Biochemist: The target is a HEAT repeat domain-containing protein from an unclassified Pseudomonas.

Target sequence: MIEEKGYIAMLIGVLKDGRTAEERAAAARGLGFIGGEEAVVALSSTLAEGRTSEERGAAAESLGRALANSR

Starting minibinder sequence: MLRAILTAVRKVKKDVKEGKASKPFKKDVIGFLITLLTILGAETGVEPTAARNAEKTMGTDDEEEIDELLKAALTQAETLIEEAL

Predicted complex (target, then binder):
């Protein structure tokens, strides 16, 4: 849906450019709730290349949720 | 999407092998791998034995055992994704 793409883009922006690990982890959790291909790709990127264990851990947890929600 | 997941799985596998992964991070990854392997197993018919074994270690404090099971689960995920691509 167009509304979901707007929210996904905003959350991906925060995930990549958020100022704190806590903020980036929160964006990851939001993407996990939405699911879908774009969320999975963004969460995978954070898991691979995230700056802190906190956001990478949140990305891993959220990636599992996103995959389950996309079924 | 599978290629992005594959890249992440390979990076995490490398980090675990190099001793760079914290215990809380490893537990988060185990949860993710259980879900991923369950989905991949349903699509491929391959039993996710490594994820089931890793699930049994969710309550353990033995990091060497956690590392060995995590590496096995990461390897199974890598293999299944490569075969799906």
């Amino acid at each position: 849906m167009i509304e979901e793409k707007g929210y996904i883009a905003m959350l991906i922006g925060v995930l990549k450019d958020g100022r704190t690990a806590e903020e980036r982890a929160a964006a990851a959790r939001g993407l996990g709730f939405i699911g879908g291909e774009e969320a999975v790709v963004a969460l995978s990127s954070t898991l691979a290349e995230g700056r802190t264990s906190e956001e990478r851990g949140a990305a891993a947890e959220s990636l599992g949720r996103a995959l389950a929600n996309s079924r | 999407m599978l290629r992005a997941i594959l890249t992440a799985v390979r990076k995490v596998k490398k980090d675990v092998k190099e001793g760079k992964a914290s215990k809380p991070f490893k537990k988060d990854v185990i949860g993710f791998l259980i879900t991923l392997l369950t989905i991949l197993g349903a699509e491929t018919g391959v039993e996710p034995t490594a994820a089931r074994n890793a699930e049994k270690t969710m309550g353990t404090d033995d990091e060497e055992e956690i590392d060995e099971l995590l590496k096995a689960a990461l390897t199974q995920a890598e293999t299944l994704i490569e075969e799906a691509l």

Structural biologist: Every structure and binding effect we discuss is predicted by computation, not measured at the bench.

Biochemist: The first design changes F to I at position 32 of the binder. What happens?

Structural biologist: F32, on helix 2, lies against the target's L47, A60, L63 and L67. The mutation is predicted to be severely damaging. Isoleucine keeps A60 and L63 but loses L47 and L67, so it probably cannot span this hydrophobic patch as a ring does. The starting design remains our reference, the best so far, on which new mutations are made.

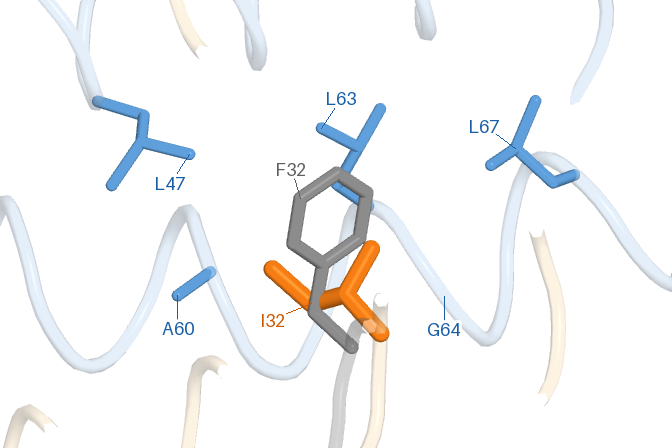
F to I at position 32, with the old side chain gray, the new one orange, and target L47, A60, L63, G64 and L67 blue. Throughout, dashed lines are the polar contacts of just the one model drawn; the description keeps to bonds found in a majority of the models.

Biochemist: What about M to F at position 1, with A to V at positions 4 and 8?

Structural biologist: M1, in the opening loop, touches target E37 and V40. On helix 1, A4 meets target V41, and A8 meets S44 and L47. The combination is predicted to be highly damaging, and the binder can no longer be placed reliably. Added bulk may crowd a close fit, but no single mutation can be blamed.

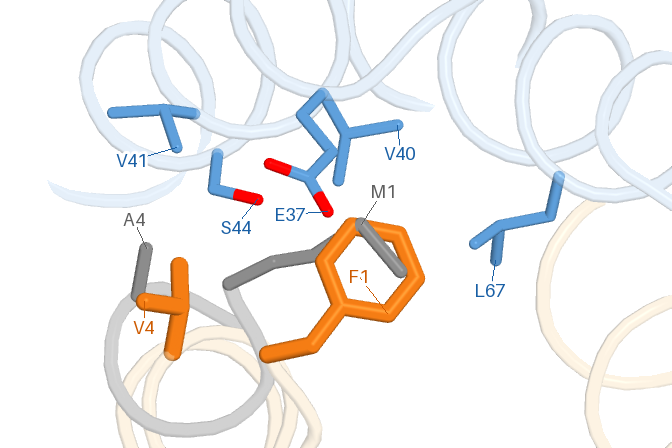
M to F at position 1 and A to V at position 4, with target E37, V40, V41, S44 and L67.

Biochemist: And K to R at position 23?

Structural biologist: K23, on helix 2, has no lasting contact with the target. Arginine is predicted to be advantageous, and this design becomes the reference. R23 keeps the positive charge and makes no lasting contact either, so the contacts don't explain the gain.

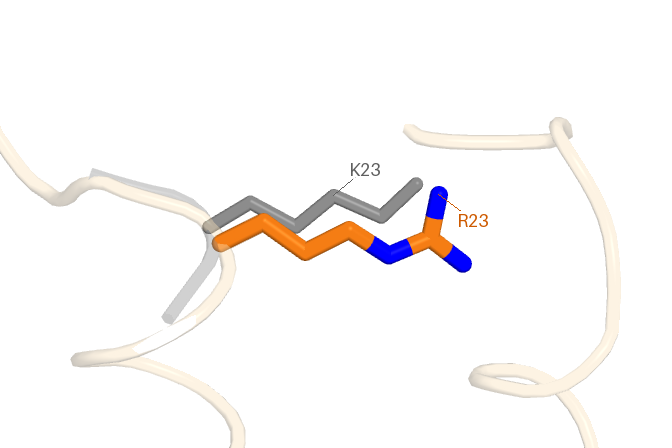
K to R at position 23, with no target residue near enough to draw.

Biochemist: What does D to F at position 15 do?

Structural biologist: D15, on helix 1, forms a salt bridge with target R56. The change is predicted to be damaging. The ring rests against R56, while binder K11 trades its proximity to R56 for a salt bridge with target E49, and binder S22 gains a hydrogen bond to target S53. Apparently these don't repay the loss of the original charge pair.

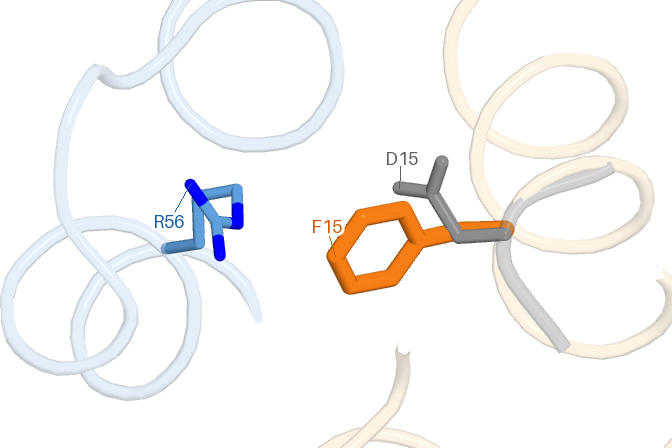
D to F at position 15, beside target R56.

Biochemist: How about D to W at position 28?

Structural biologist: D28, on helix 2, sits against target G57, close to the similarly charged E61. Tryptophan is predicted to be damaging. It touches both residues and removes the repulsion, but may be too bulky for the spot.

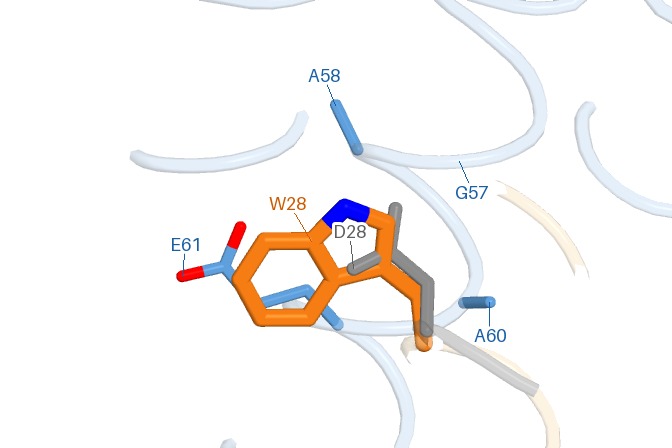
D to W at position 28, with target G57, A58, A60 and E61.

Biochemist: And I to L at position 39?

Structural biologist: I39, on helix 2, contacts target L67 and R71. The swap is predicted to be tolerated, with no real change, so the reference stays. Leucine keeps L67 and loses R71, suggesting that the R71 contact matters little.

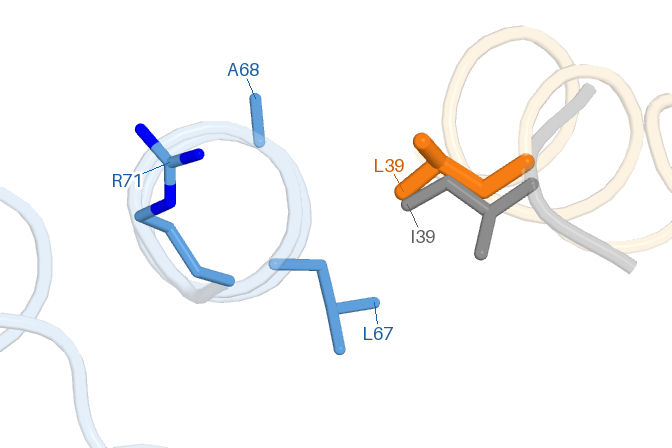
I to L at position 39, with target L67, A68 and R71.

Biochemist: Suppose we combine A to Q at position 4, D to K at position 28 and T to N at position 35.

Structural biologist: A4 touches target V41, D28 touches G57 near E61, and T35, on helix 2, covers G64. This set is predicted to be neutral and isn't kept. The new residues still meet V41, G57 and G64, so these sites seem to accept other polar side chains. The repulsion with E61 goes, though any benefit could be masked by the other mutations.

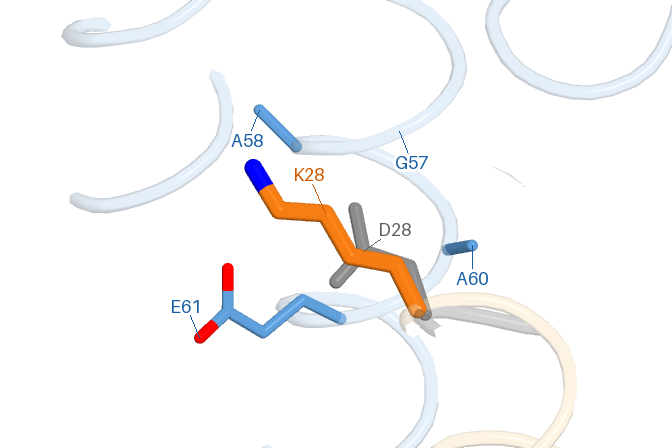
D to K at position 28, with target G57, A58, A60 and E61.

Biochemist: What about T to E at position 7?

Structural biologist: T7, on helix 1, only grazes target A48. Glutamate is predicted to be tolerated, without improving on the reference. It makes no persistent target contact, which fits a position at the rim of the interface.

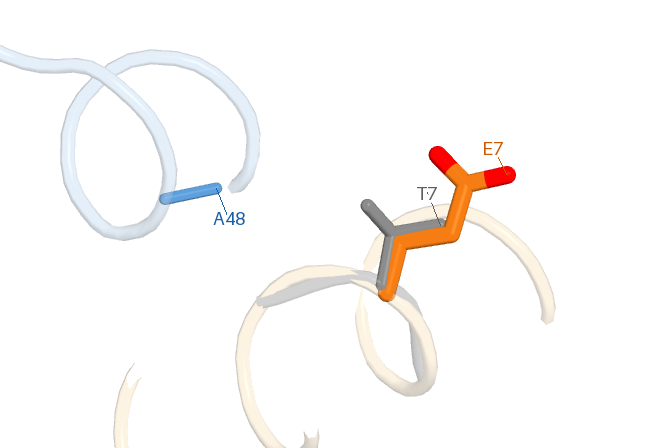
T to E at position 7, near target A48.

Biochemist: Now take M to L at position 1, S to D at position 22 and F to L at position 32.

Structural biologist: In the reference, M1 meets target E37 and V40, the loop residue S22 brushes S53, and F32 lies on L47, A60 and L63. Together the mutations are predicted to be damaging. L1 keeps its partners and D22 hydrogen bonds to target S53, but L32 loses target L47. That echoes isoleucine at 32, making the missing ring a plausible cause, though it isn't isolated here.

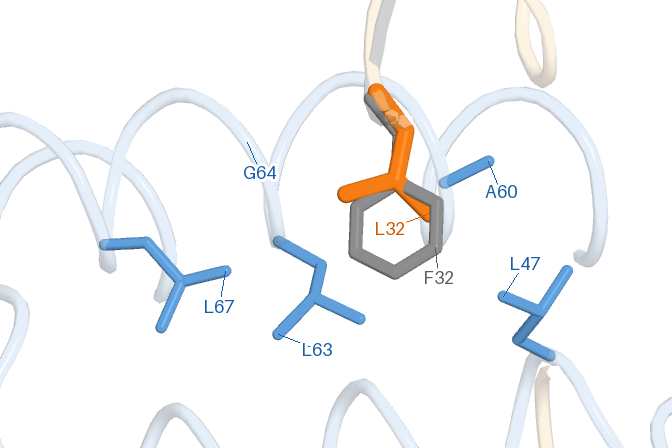
F to L at position 32, with target L47, A60, L63, G64 and L67.

Biochemist: How does D to Y at position 15 fare?

Structural biologist: This again replaces the aspartate paired with target R56, and it is predicted to be damaging. Tyrosine leans on R56, and binder K11 again bridges to target E49. Both aromatic replacements suggest that R56 is better served by a negative charge than by a ring.

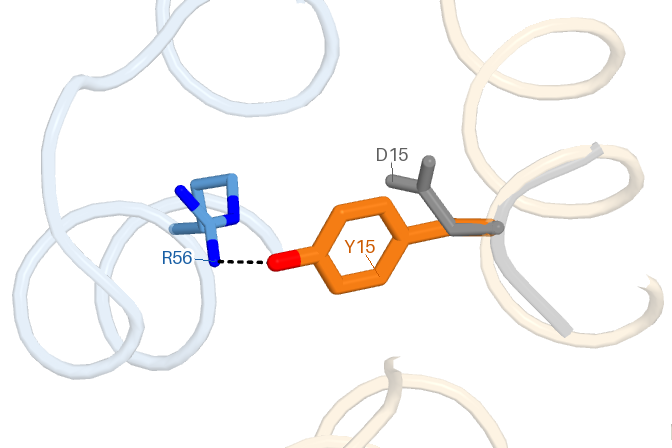
D to Y at position 15, beside target R56.

Biochemist: And M to A at position 1?

Structural biologist: M1 rests on target E37 and V40. Shortening it is predicted to be tolerated, leaving the reference in place. Alanine only skims target E37, V40 and V41, so the methionine's packing probably contributes little.

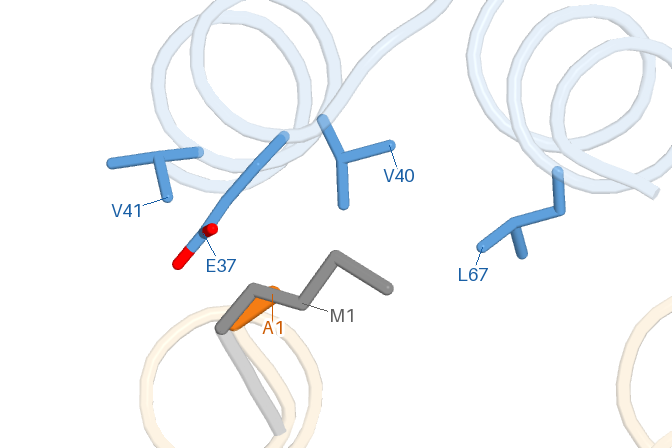
M to A at position 1, with target E37, V40, V41 and L67.

Biochemist: What comes of I to N at position 5, T to W at position 35 and L to F at position 36?

Structural biologist: I5, on helix 1, contacts target V40 and L67. On helix 2, T35 covers target G64 and L36 lightly touches L67. The design is predicted to be severely damaging. N5 hydrogen bonds to target S44, W35 meets G64 and A68, and F36 meets L67, while binder F32 loses target L47. A polar residue may suit the hydrophobic site poorly, and the larger rings may shift helix 2, but the effects can't be separated.

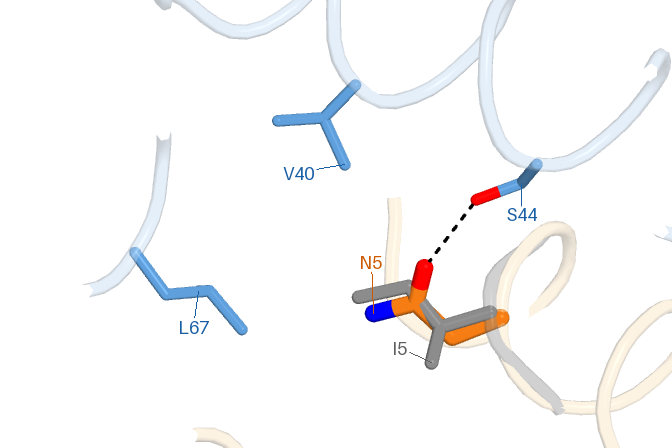
I to N at position 5, with target V40, S44 and L67.

Biochemist: And I to A at position 5, V to L at position 12 and T to L at position 35?

Structural biologist: I5 touches target V40 and L67, V12 on helix 1 touches L47, and T35 faces G64. This is predicted to be highly damaging. No dependable bound arrangement emerges, so I can't describe new contacts. Removing bulk in one place and adding it in others may spoil the fit.

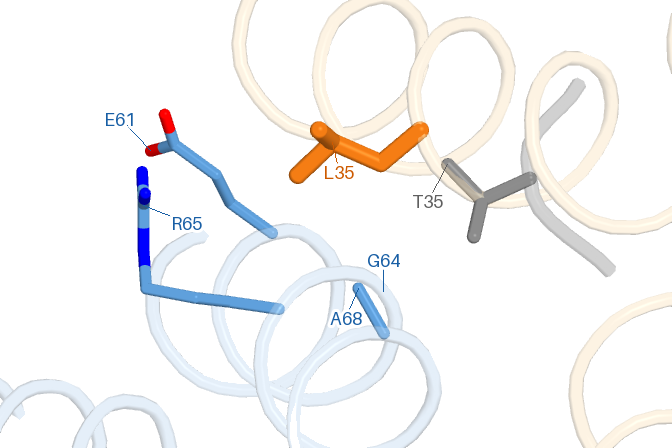
T to L at position 35, with target E61, G64, R65 and A68.

Biochemist: What about D to K at position 28, E to K at position 68 and Q to E at position 76?

Structural biologist: D28 lies on target G57 near E61, while E68 and Q76, on binder helix 4, have no stable target contact. The predicted effect is neutral, so the reference stands. K28 keeps G57 but comes near target R29, perhaps exchanging one repulsion for another. The helix 4 positions still don't engage the target.

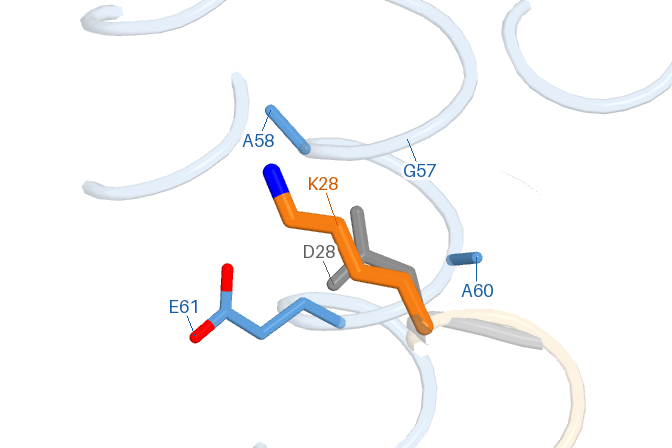
D to K at position 28, with target G57, A58, A60 and E61.

Biochemist: And D to S at position 28, F to Y at position 32 and E to K at position 68?

Structural biologist: D28 sits by target G57 and E61, F32 covers L47, A60 and L63, and binder E68 has no regular partner on the target. The combination is predicted to be advantageous and becomes the reference, with R23 retained. S28 touches target G57 and E61 and hydrogen bonds to E61, Y32 keeps the ring's contacts, and K68 stays unengaged. Replacing repulsion with a hydrogen bond while preserving aromatic packing is a likely explanation, but no mutation can take sole credit.

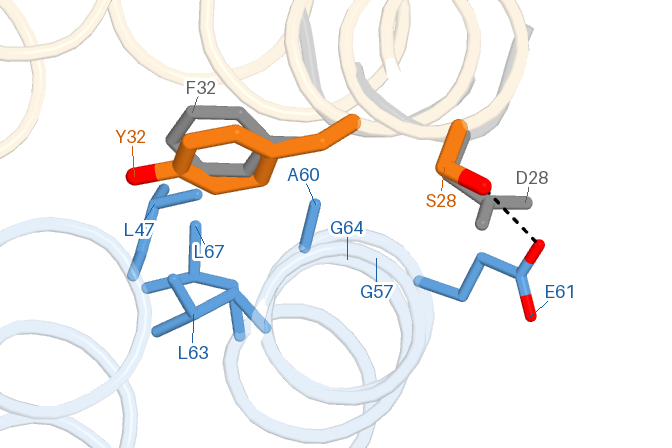
F to Y at position 32 and D to S at position 28, with target L47, G57, A60, E61, L63, G64 and L67.

Biochemist: What does R to I at position 52 do?

Structural biologist: R52, on binder helix 3, makes no sustained target contact. Isoleucine is predicted to be damaging. It makes none either, so the contacts leave this result unexplained.

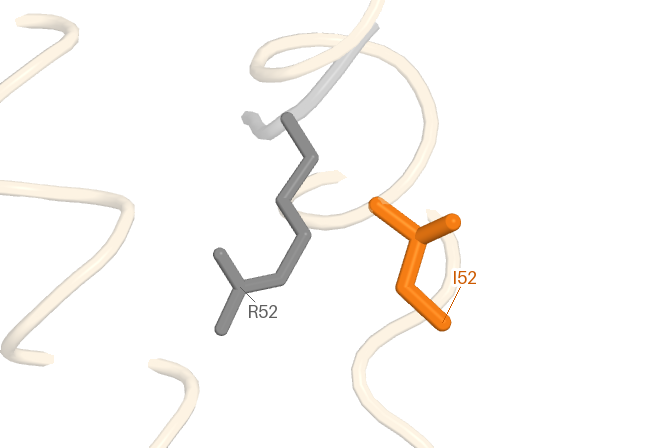
R to I at position 52, with the old binder laid onto the new pose and no target residue near enough to draw.

Biochemist: And L to F at position 36 by itself?

Structural biologist: L36 lies against target L67. The mutation is predicted to be severely damaging. F36 still touches L67, but binder Y32 loses target L47. Position 32 lost that same contact in the earlier design containing F36, which suggests that a ring at 36 displaces its neighbor along the helix.

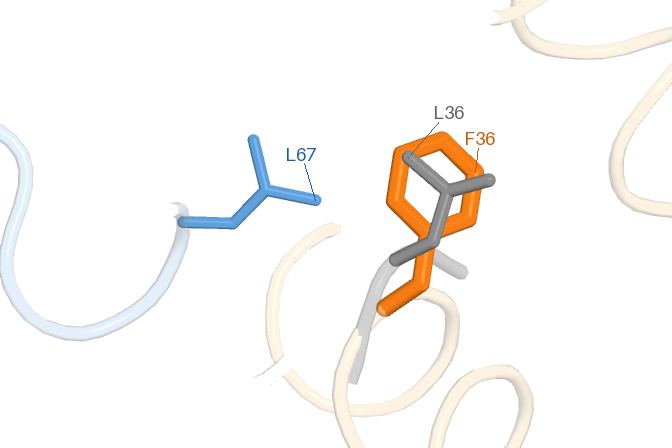
L to F at position 36, beside target L67.

Biochemist: How about S to E at position 28, L to M at position 36 and R to I at position 52?

Structural biologist: S28 touches target G57 and hydrogen bonds to E61, L36 meets L67, and binder R52 has no lasting target contact. The set is predicted to be damaging. E28 keeps G57 but loses the hydrogen bond and returns a negative charge beside E61. M36 keeps L67, and binder I39 gains target A68. Repulsion may contribute, but the mutation at 52 is already unfavorable alone.

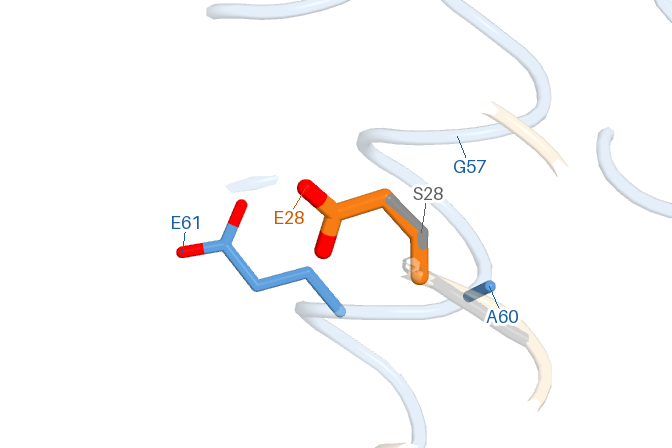
S to E at position 28, with target G57, A60 and E61.

Biochemist: And K to W at position 11, S to L at position 28 and T to S at position 35?

Structural biologist: K11, on helix 1, touches target A48 near the similarly charged R56. S28 engages target G57 and E61, and T35 covers G64. This design is predicted to be highly damaging, and its placement is too uncertain to read contacts from. Leucine cannot supply serine's hydrogen bond and tryptophan may crowd the interface, but both explanations are tentative.

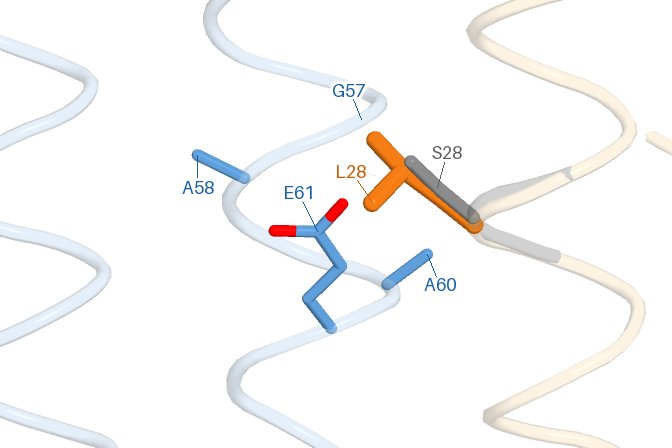
S to L at position 28, with the variant laid onto the earlier design's pose beside target G57, A58, A60 and E61.

Biochemist: Which design is best overall?

Structural biologist: The one carrying K to R at position 23, D to S at position 28, F to Y at position 32 and E to K at position 68. Together these are predicted to be strongly advantageous over the start, and the interface is modelled with confidence.

Final sequence: MLRAILTAVRKVKKDVKEGKASRPFKKSVIGYLITLLTILGAETGVEPTAARNAEKTMGTDDEEEIDKLLKAALTQAETLIEEAL

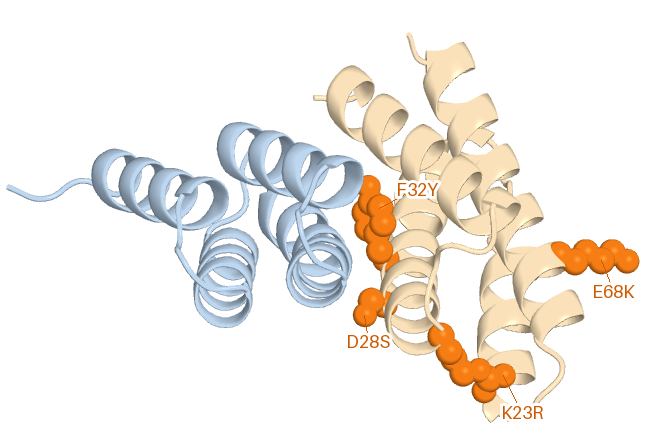
The whole final complex, with the target pale blue, the binder pale orange, and side chains that differ from the start as orange spheres.

Biochemist: So what does this target want from a binder?

Structural biologist: The predictions favor a closely fitted hydrophobic face on binder helices 1 and 2. Position 32 does best with an aromatic ring, F or Y, that reaches target L47 as well as A60 and L63. Leucine suits position 36, and isoleucine or leucine suits 39, both against target L67. I5, A8 and V12 line target V40, S44 and L47 and seem worth keeping, though they change only in combinations. Binder F25 also meets target L47, R56 and G57, but is never varied.

Around that face, the predictions favor aspartate at 15 to pair with target R56. A small hydrogen bond donor at 28 appears to suit target E61, although that evidence comes from a combined design. Arginines at binder positions 23 and 52 are favored for reasons the contacts don't reveal, while positions 1, 4, 7 and 35 allow some variation.

The changes to avoid are isoleucine or leucine at 32, phenylalanine at 36, aromatic rings at 15, and tryptophan or, probably, a negative charge at 28.